# A helical minibinder against an Escherichia coli 3'-5' exonuclease

The site on this Escherichia coli 3'-5' exonuclease posed a problem of mixed chemistry. Aromatic and aliphatic side chains lay among acidic and basic ones, so a binder had to cover greasy surface while accommodating the charges beside it. A structure prediction model supplied every structure and binding outcome here, and none was measured.

Target sequence: SIKVNGHHEITSTSRTCDHLMIDLETMGKNPDAPIISIGAIFFDPQTGDMGPEFSKTIDLETAGGVIDRDTIKWWLKQSREAQSSIMTDEIPLDDALLQLREFIDENSGEFFVHVWGNGANFDNTILRRSYERQGIPCPWRY

Starting 64-residue binder: MEDMSREEALEYSRAAVEKAANYVARKIKEAASSSDPEEGRRSVERAFRALRKEIEKAEEILNQ

Predicted structure:
């Protein structure tokens, strides 16, 4: 975060985490896939230092989107630990999307961030589509 | 990543404010029919915070 006494010339950009790594778990591999887990972590791409971290599991009943049958089969084959990880402490999708916005706003000095992901544009696309389905402004530009 | 022009940033903010305002309206409507008034209030408050943030972002751009 930024600014009060002692913060005047310190910009959120000098030590701001402007780069965000996104890692989603989904019930599909299409652009409108339902999100079942959101992981996000700020990092410094020059040093590799990790910053603040966000993690939420999504109640699939609220996720919307288009499920892929092959992805369901894949999840059924995963370990109990992996299956349990996406079914513990779920919250509604809209709450998670609002919390992610606040997480980004709290830790970035910019009204957008540079988003990275495994299969970068794919995770960004899925997350943007989820924001659009919920009618919540997406916190990054593209 | 390319820098946005002032014009592009303002259009993005216009759309974001519109979306946030519509979301607020939807949450107010849901709260009016909610069987849990306290959860309805909290939901609307979260929506208000999102709209306020979009307004702040727009003001920041306009003051550049």
């Amino acid at each position: 975060s930024i600014k009060v006494n002692g913060h005047h010339e310190i910009t959120s950009t000098s030590r701001t985490c402007d780069h965000l790594m996104i890692d989603l778990e989904t019930m599909g591999k299409n652009p409108d896939a339902p999100i079942i887990s959101i992981g996000a972590i700020f990092f410094d791409p020059q040093t590799g230092d990790m910053g603040p971290e966000f993690s939420k599991t999504i109640d699939l009943e609220t996720a919307g989107g288009v499920i892929d049958r092959d992805t369901i089969k894949w999840w059924l084959k995963q370990s109990r630990e992996a299956q349990s990880s996406i079914m513990t402490d779920e919250i509604p999708l809209d709450d998670a999307l609002l919390q992610l916005r606040e997480f980004i706003d709290e830790n970035s000095g910019e009204f957008f961030v540079h988003v990275w992901g495994n299969g970068a544009n794919f995770d960004n696309t899925i997350l943007r589509r989820s924001y659009e389905r919920q009618g919540i402004p997406c916190p990054w530009r593209y | 990543m390319e820098d946005m022009s002032r014009e592009e940033a303002l259009e993005y903010s216009r759309a974001a404010v519109e979306k946030a305002a519509n979301y607020v309206a939807r949450k107010i409507k849901e709260a009016a029919s909610s069987s849990d008034p306290e959860e309805g209030r909290r939901s609307v408050e979260r929506a208000f915070r999102a709209l306020r943030k979009e307004i702040e972002k727009a003001e920041e751009i306009l003051n550049q």

In the starting model, the binder's first helix lay along the target's Q134 to W140 loop and reached D94 and L98. Its second helix ran past the target's R101, E102 and D105 toward F111. Each mutant was built from and compared with the parent sequence, meaning the best design up to that point.

## The two ends of the binder

The first mutant carried E60W, near the end of the second helix, where the glutamate had made no lasting contact with the target. Binding was predicted to improve, and the substitution was carried forward. The tryptophan lay against the target's F111, and the binder settled into a somewhat different position. A broad aromatic ring probably covered nonpolar surface that the glutamate had left unused.

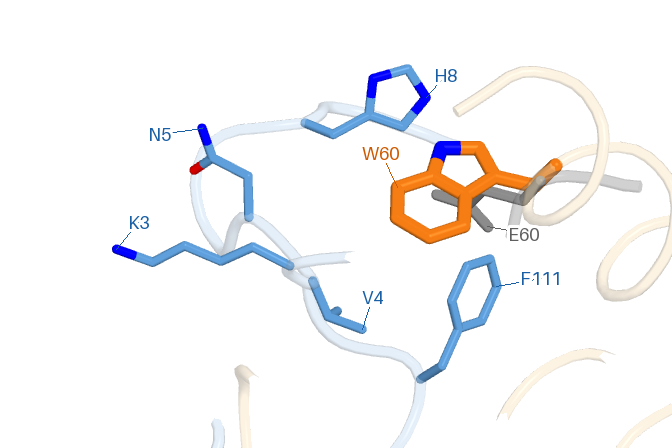
E60W beside target F111, K3, V4, N5 and H8, with the old side chain gray, the new one orange and target residues blue. In every panel, a dashed line is a polar contact in that particular model; a bond that most other predictions lack is treated as absent in the text.

The next mutant combined M4E and R46H. In the binder's N-terminal loop, M4 had rested on the target's R141 and made a backbone hydrogen bond with its I2, while R46 in the second helix had formed a salt bridge with target D95. Predicted binding was far worse, and the pair was dropped. The model could no longer place the binder reliably. Lost packing or lost charge pairing might have been responsible, but neither substitution was tested alone.

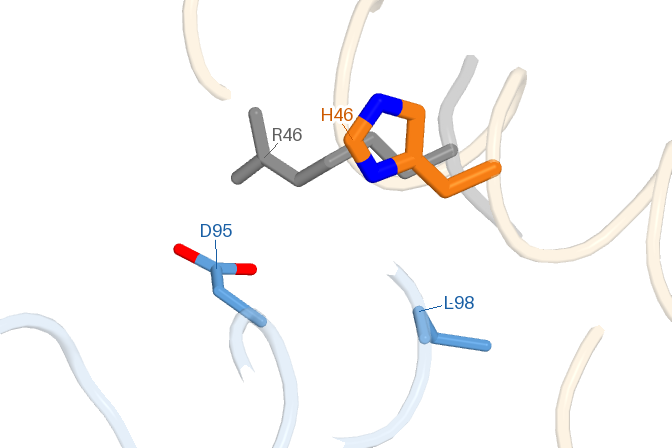
R46H with target D95 and L98.

## The proline loop and the aromatic patch

A16N replaced a first-helix alanine that touched the target's P137. With it, the binder was predicted to hold the target more firmly, and N16 joined the parent sequence. The asparagine still lay against P137. Its larger side chain may have fitted the loop more closely, though the contacts gave no clear explanation.

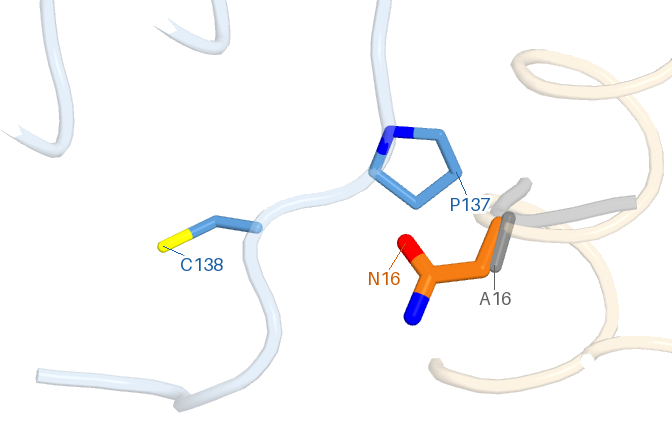
A16N with target P137 and C138.

W60Y exchanged the tryptophan resting on the target's F111 for a smaller aromatic residue. Predicted affinity was maintained, and the parent sequence kept W60. Tyrosine made the same contact, suggesting that either ring could cover this patch.

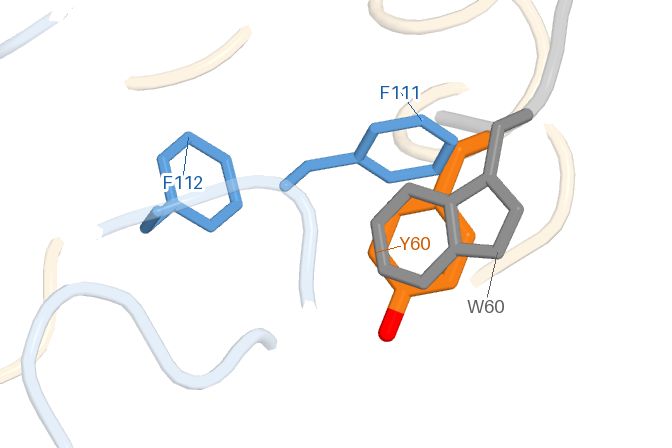
W60Y with target F111 and F112.

K19H and A50G came together. The binder's K19, in the first helix, had paired with target E132 and lain along G135, I136 and P137, while the backbone of A50, in the second, had hydrogen-bonded to target R101. The predicted effect was strongly unfavorable, and both were discarded. No dependable binding arrangement emerged. Histidine lacks lysine's reach and glycine tends to loosen helices, so either could have contributed.

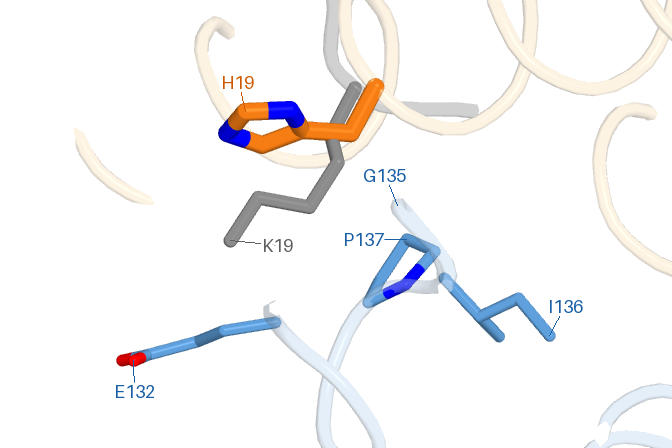
K19H with target E132, G135, I136 and P137.

## The contact with D94

K27E reversed the charge of a first-helix lysine that formed a salt bridge with the target's D94. The mutant was predicted to be detrimental to binding and was set aside. The glutamate placed a negative charge near D94, probably turning attraction into repulsion. A new contact between binder K53 and target F111 did not appear to compensate.

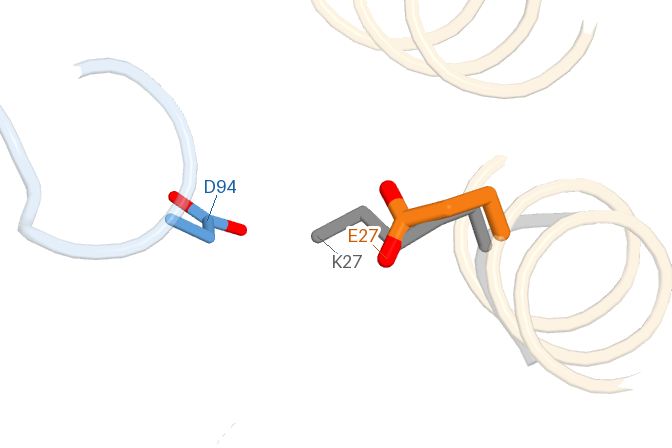
K27E with target D94.

K27M put an uncharged chain of similar length in place of the same salt-bridging lysine. Predicted binding again suffered, so K27 stayed. Methionine only grazed the target's D94. Since it brought no repelling charge, the two mutants together suggested that the salt bridge itself was valuable.

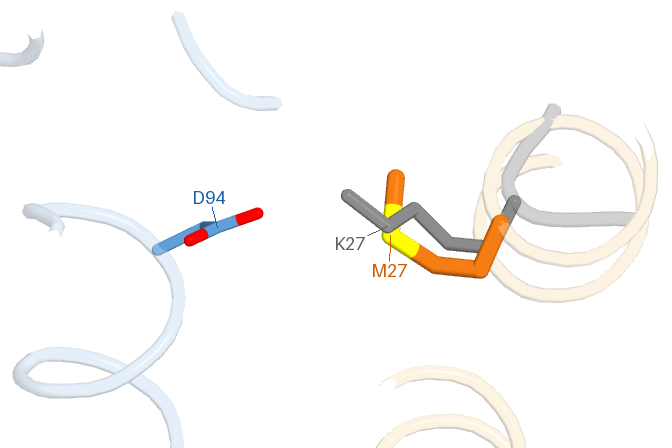
K27M with target D94.

## Both helices around P137

K19M and A50V revisited the binder lysine that paired with target E132 along the G135 to P137 stretch, and the alanine whose backbone bonded to target R101. This mutant was predicted to bind better and became the parent sequence. M19 kept the loop contacts without the salt bridge, and V50 nestled against R101 and P137. Added nonpolar packing around the proline was a plausible cause, although neither substitution could be credited alone. Losing the E132 bridge was evidently not enough to explain the earlier K19H and A50G result.

The binder also moved. Its R46 left target D95 for L98, its K53 and E56 met F111, its Y23 lost a hydrogen bond to D94, and its E39 no longer sat near the similarly charged D95.

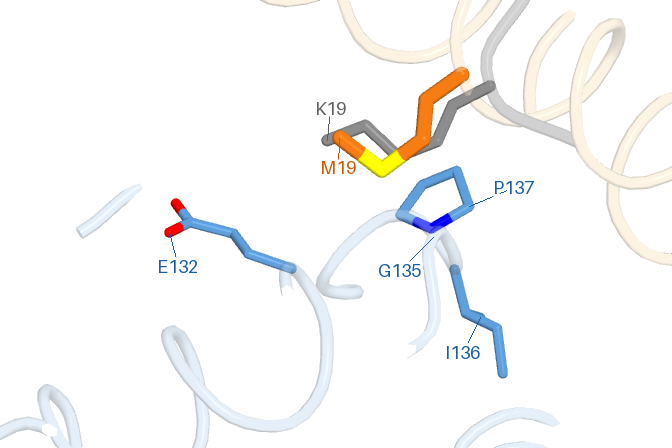
K19M with target E132, G135, I136 and P137.

## The surfaces at L98 and F111

Y23F and K57F were then paired. The binder's Y23, in the first helix, had lain on target L98 and I136. Its K57, in the second, had stretched across target F111 and F112, near the positive R101. The binder was predicted to hold the target far less firmly, and neither substitution was kept.

F23 retained the tyrosine's contacts, whereas F57 touched F111 and R141 but not F112. The binder shifted, its E54 pairing with R141 and its D3 meeting target K3. Meanwhile binder M4 lost R141, and Y12 lost its hydrogen bond to the target's W140 backbone. The phenylalanine may have disturbed the arrangement around R141.

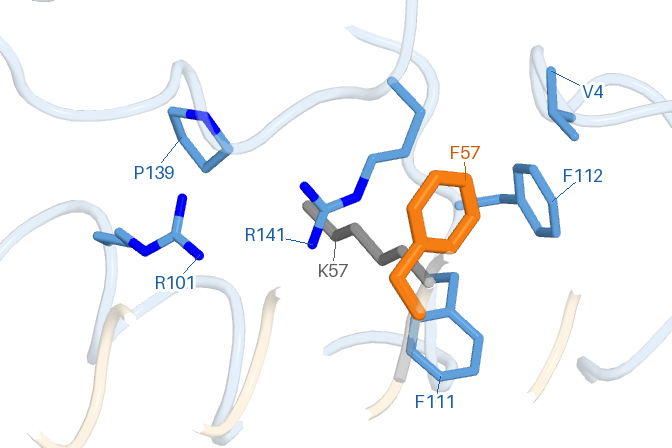
K57F with target V4, R101, F111, F112, P139 and R141.

Another mutant joined F48I, at a second-helix position with no regular target contact, to K57F, again replacing the lysine on target F111 and F112. Predicted affinity worsened, and the parent sequence stood. I48 stayed clear of the target. F57 touched both phenylalanines and R141, while binder M4 again lost R141, which cast suspicion on position 57 without isolating it.

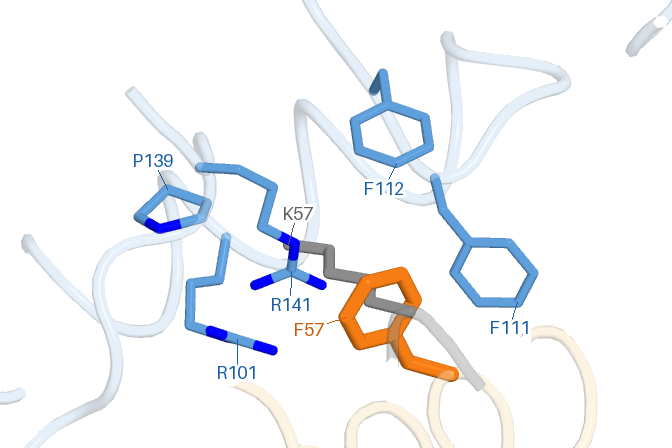
K57F with target R101, F111, F112, P139 and R141.

K57F was next made alone, removing only the lysine that lay across the target's phenylalanine pair near R101. Its computed effect was unfavorable, and it was rejected. F57 contacted F111, F112 and R141, and binder R46 regained its bridge to target D95. The contacts did not explain the decline, since a ring had replaced an apparently awkward charge. Perhaps the flexible lysine simply fitted this space better.

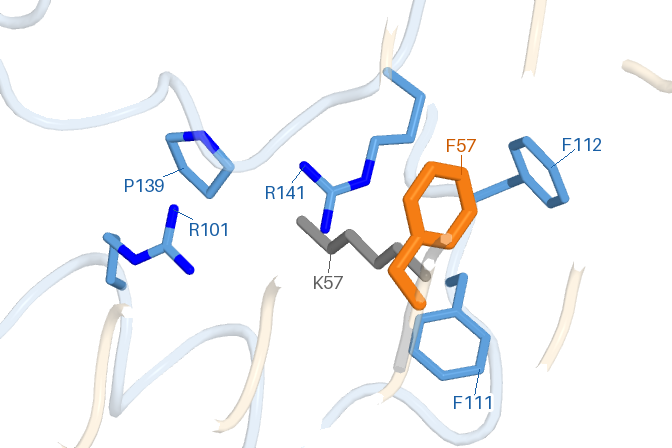
K57F alone, with target R101, F111, F112, P139 and R141.

Y23F alone removed the hydroxyl from the tyrosine on target L98 and I136. The prediction found it inconsequential, and Y23 remained. Phenylalanine made the same contacts, so the hydroxyl, which no longer bonded to target D94 in the parent sequence, seemed dispensable. The single mutants pointed to K57F as the main liability in their combination, though they did not account for its full severity.

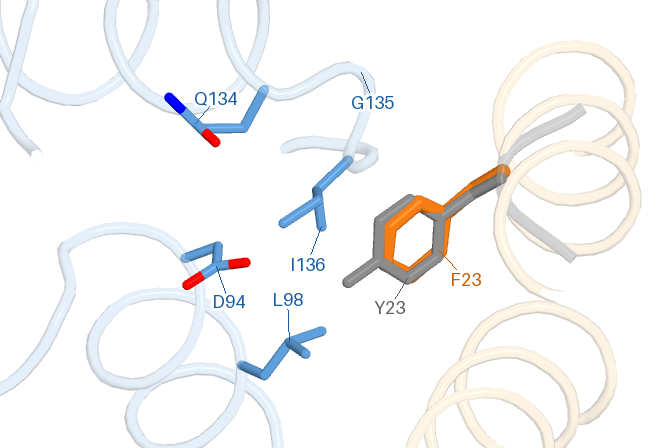
Y23F with target D94, L98, Q134, G135 and I136.

## Along the second helix

R46I and K53R changed the binder arginine leaning on target L98 and the lysine lying against target D105 and F111. No net effect on binding was predicted, and the pair was not adopted. I46 still met L98, while R53 kept both contacts and added a salt bridge to D105. Either both substitutions were tolerated or their effects cancelled.

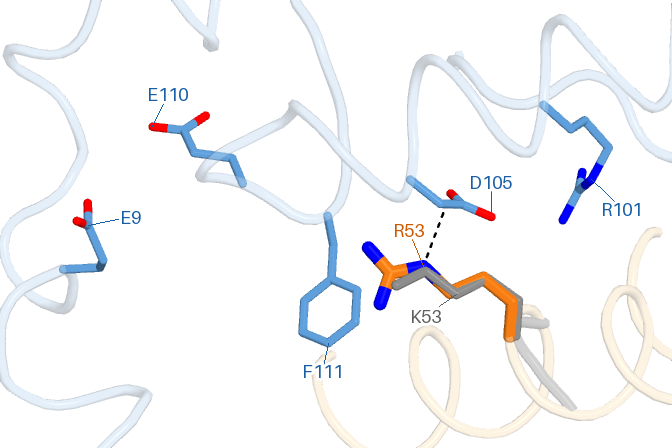
K53R with target E9, R101, D105, E110 and F111.

K53H replaced that same lysine beside target D105 and F111. This mutant was expected to bind worse and was dropped. Histidine touched both residues and hydrogen-bonded to D105, but it is shorter and usually uncharged. A long, positive side chain probably suited the acidic neighbourhood better, in keeping with the arginine mutant.

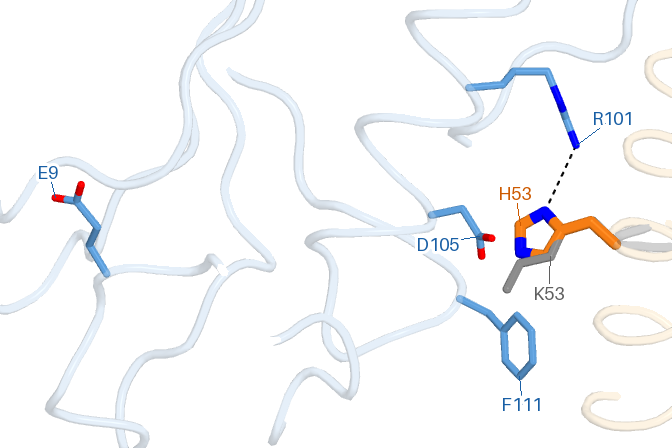
K53H with target E9, R101, D105 and F111.

S43V, at a binder serine with no consistent target contact, was combined with K57F at the lysine over target F111 and F112. The modelled hold on the target weakened, and both were left behind. V43 just brushed target L98, and F57 again reached R141 as well as both phenylalanines. As the binder moved, its R46 met target Q99 and E102, and its E39 approached the similarly charged D95. Binder M4 lost R141, and Y12 lost its bond to the W140 backbone. The decline resembled that of the other K57F mutants.

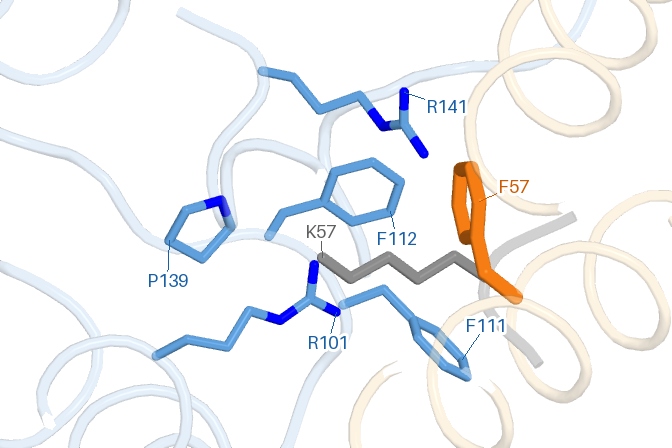
K57F with target R101, F111, F112, P139 and R141.

## The margins of the interface

R42K swapped one basic residue for another at a second-helix position that did not regularly touch the target. Predicted affinity was maintained, and R42 stayed. The lysine also made no lasting contact, so the target probably had little means of distinguishing them.

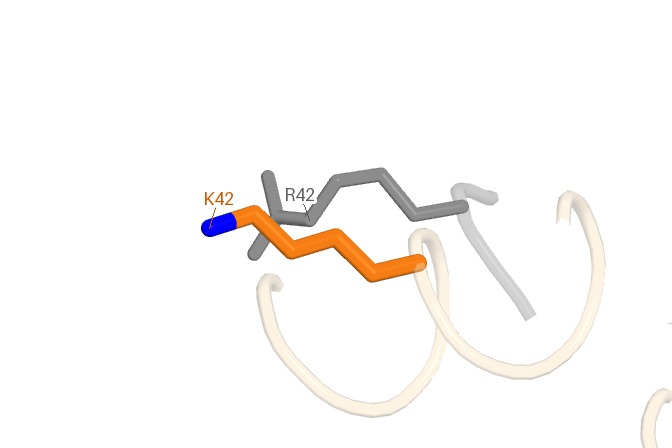
R42K, with no target residue close enough to draw.

A25G removed a first-helix methyl group that had no persistent contact with the target. The predicted effect was neutral, and A25 was retained. Glycine likewise stayed off the interface, and any cost to helix stability did not show in the outcome.

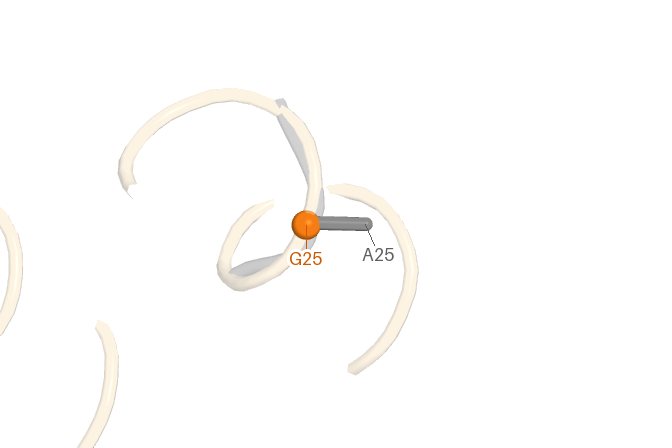
A25G, with no target residue close enough to draw.

Y23F and S43V together altered the binder tyrosine on target L98 and I136 and the serine that stood clear of the target. The computed difference was negligible, leaving the parent sequence unchanged. F23 kept its contacts and V43 made no stable ones. The binder shifted, with its R46 bridging to target D95 and E102 while its R49 gave up E102, so these charge pairs may have been interchangeable.

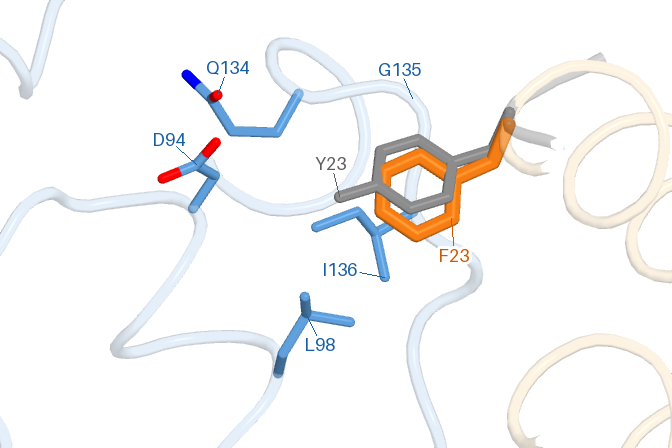
Y23F with target D94, L98, Q134, G135 and I136.

## The whole interface

The best design carried A16N, K19M, A50V and E60W. It was predicted to bind far better than the starting binder, with a confidently modelled interface.

Final sequence: MEDMSREEALEYSRANVEMAANYVARKIKEAASSSDPEEGRRSVERAFRVLRKEIEKAEWILNQ

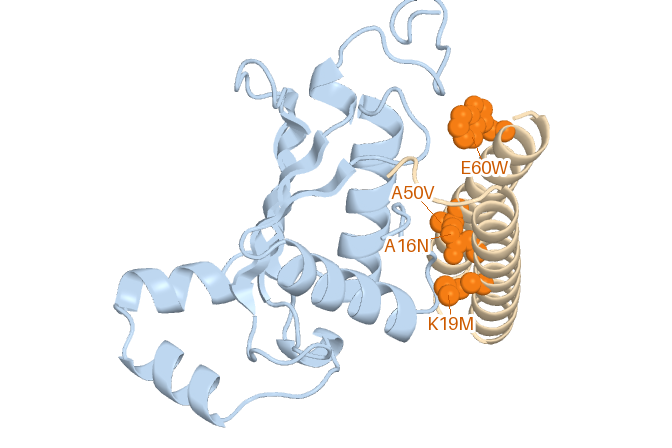
The final complex, with the target pale blue, the binder pale orange and the side chains that differ from the start as orange spheres.

The predictions favored close packing around the target's P137, supplied by binder N16, M19, A20 and V50, with M19 and V50 supported only as a pair. They also favored aromatic cover for the target's F111, from tryptophan or tyrosine at binder position 60. Either tyrosine or phenylalanine served at position 23 against target L98 and I136. The final model also had binder Y12 bonded to target R128 and the W140 backbone, R26 to the Q134 backbone and E54 to R101, though these binder positions were never varied.

Among charged positions, the predictions favored lysine at binder 27 opposite target D94, a long basic residue at 53 beside target D105, and lysine over phenylalanine at 57. They argued against glutamate or methionine at 27, histidine at 53, and the pairs M4E with R46H and K19H with A50G. Positions 25 and 42, away from the target, tolerated the substitutions tried but offered no predicted gain.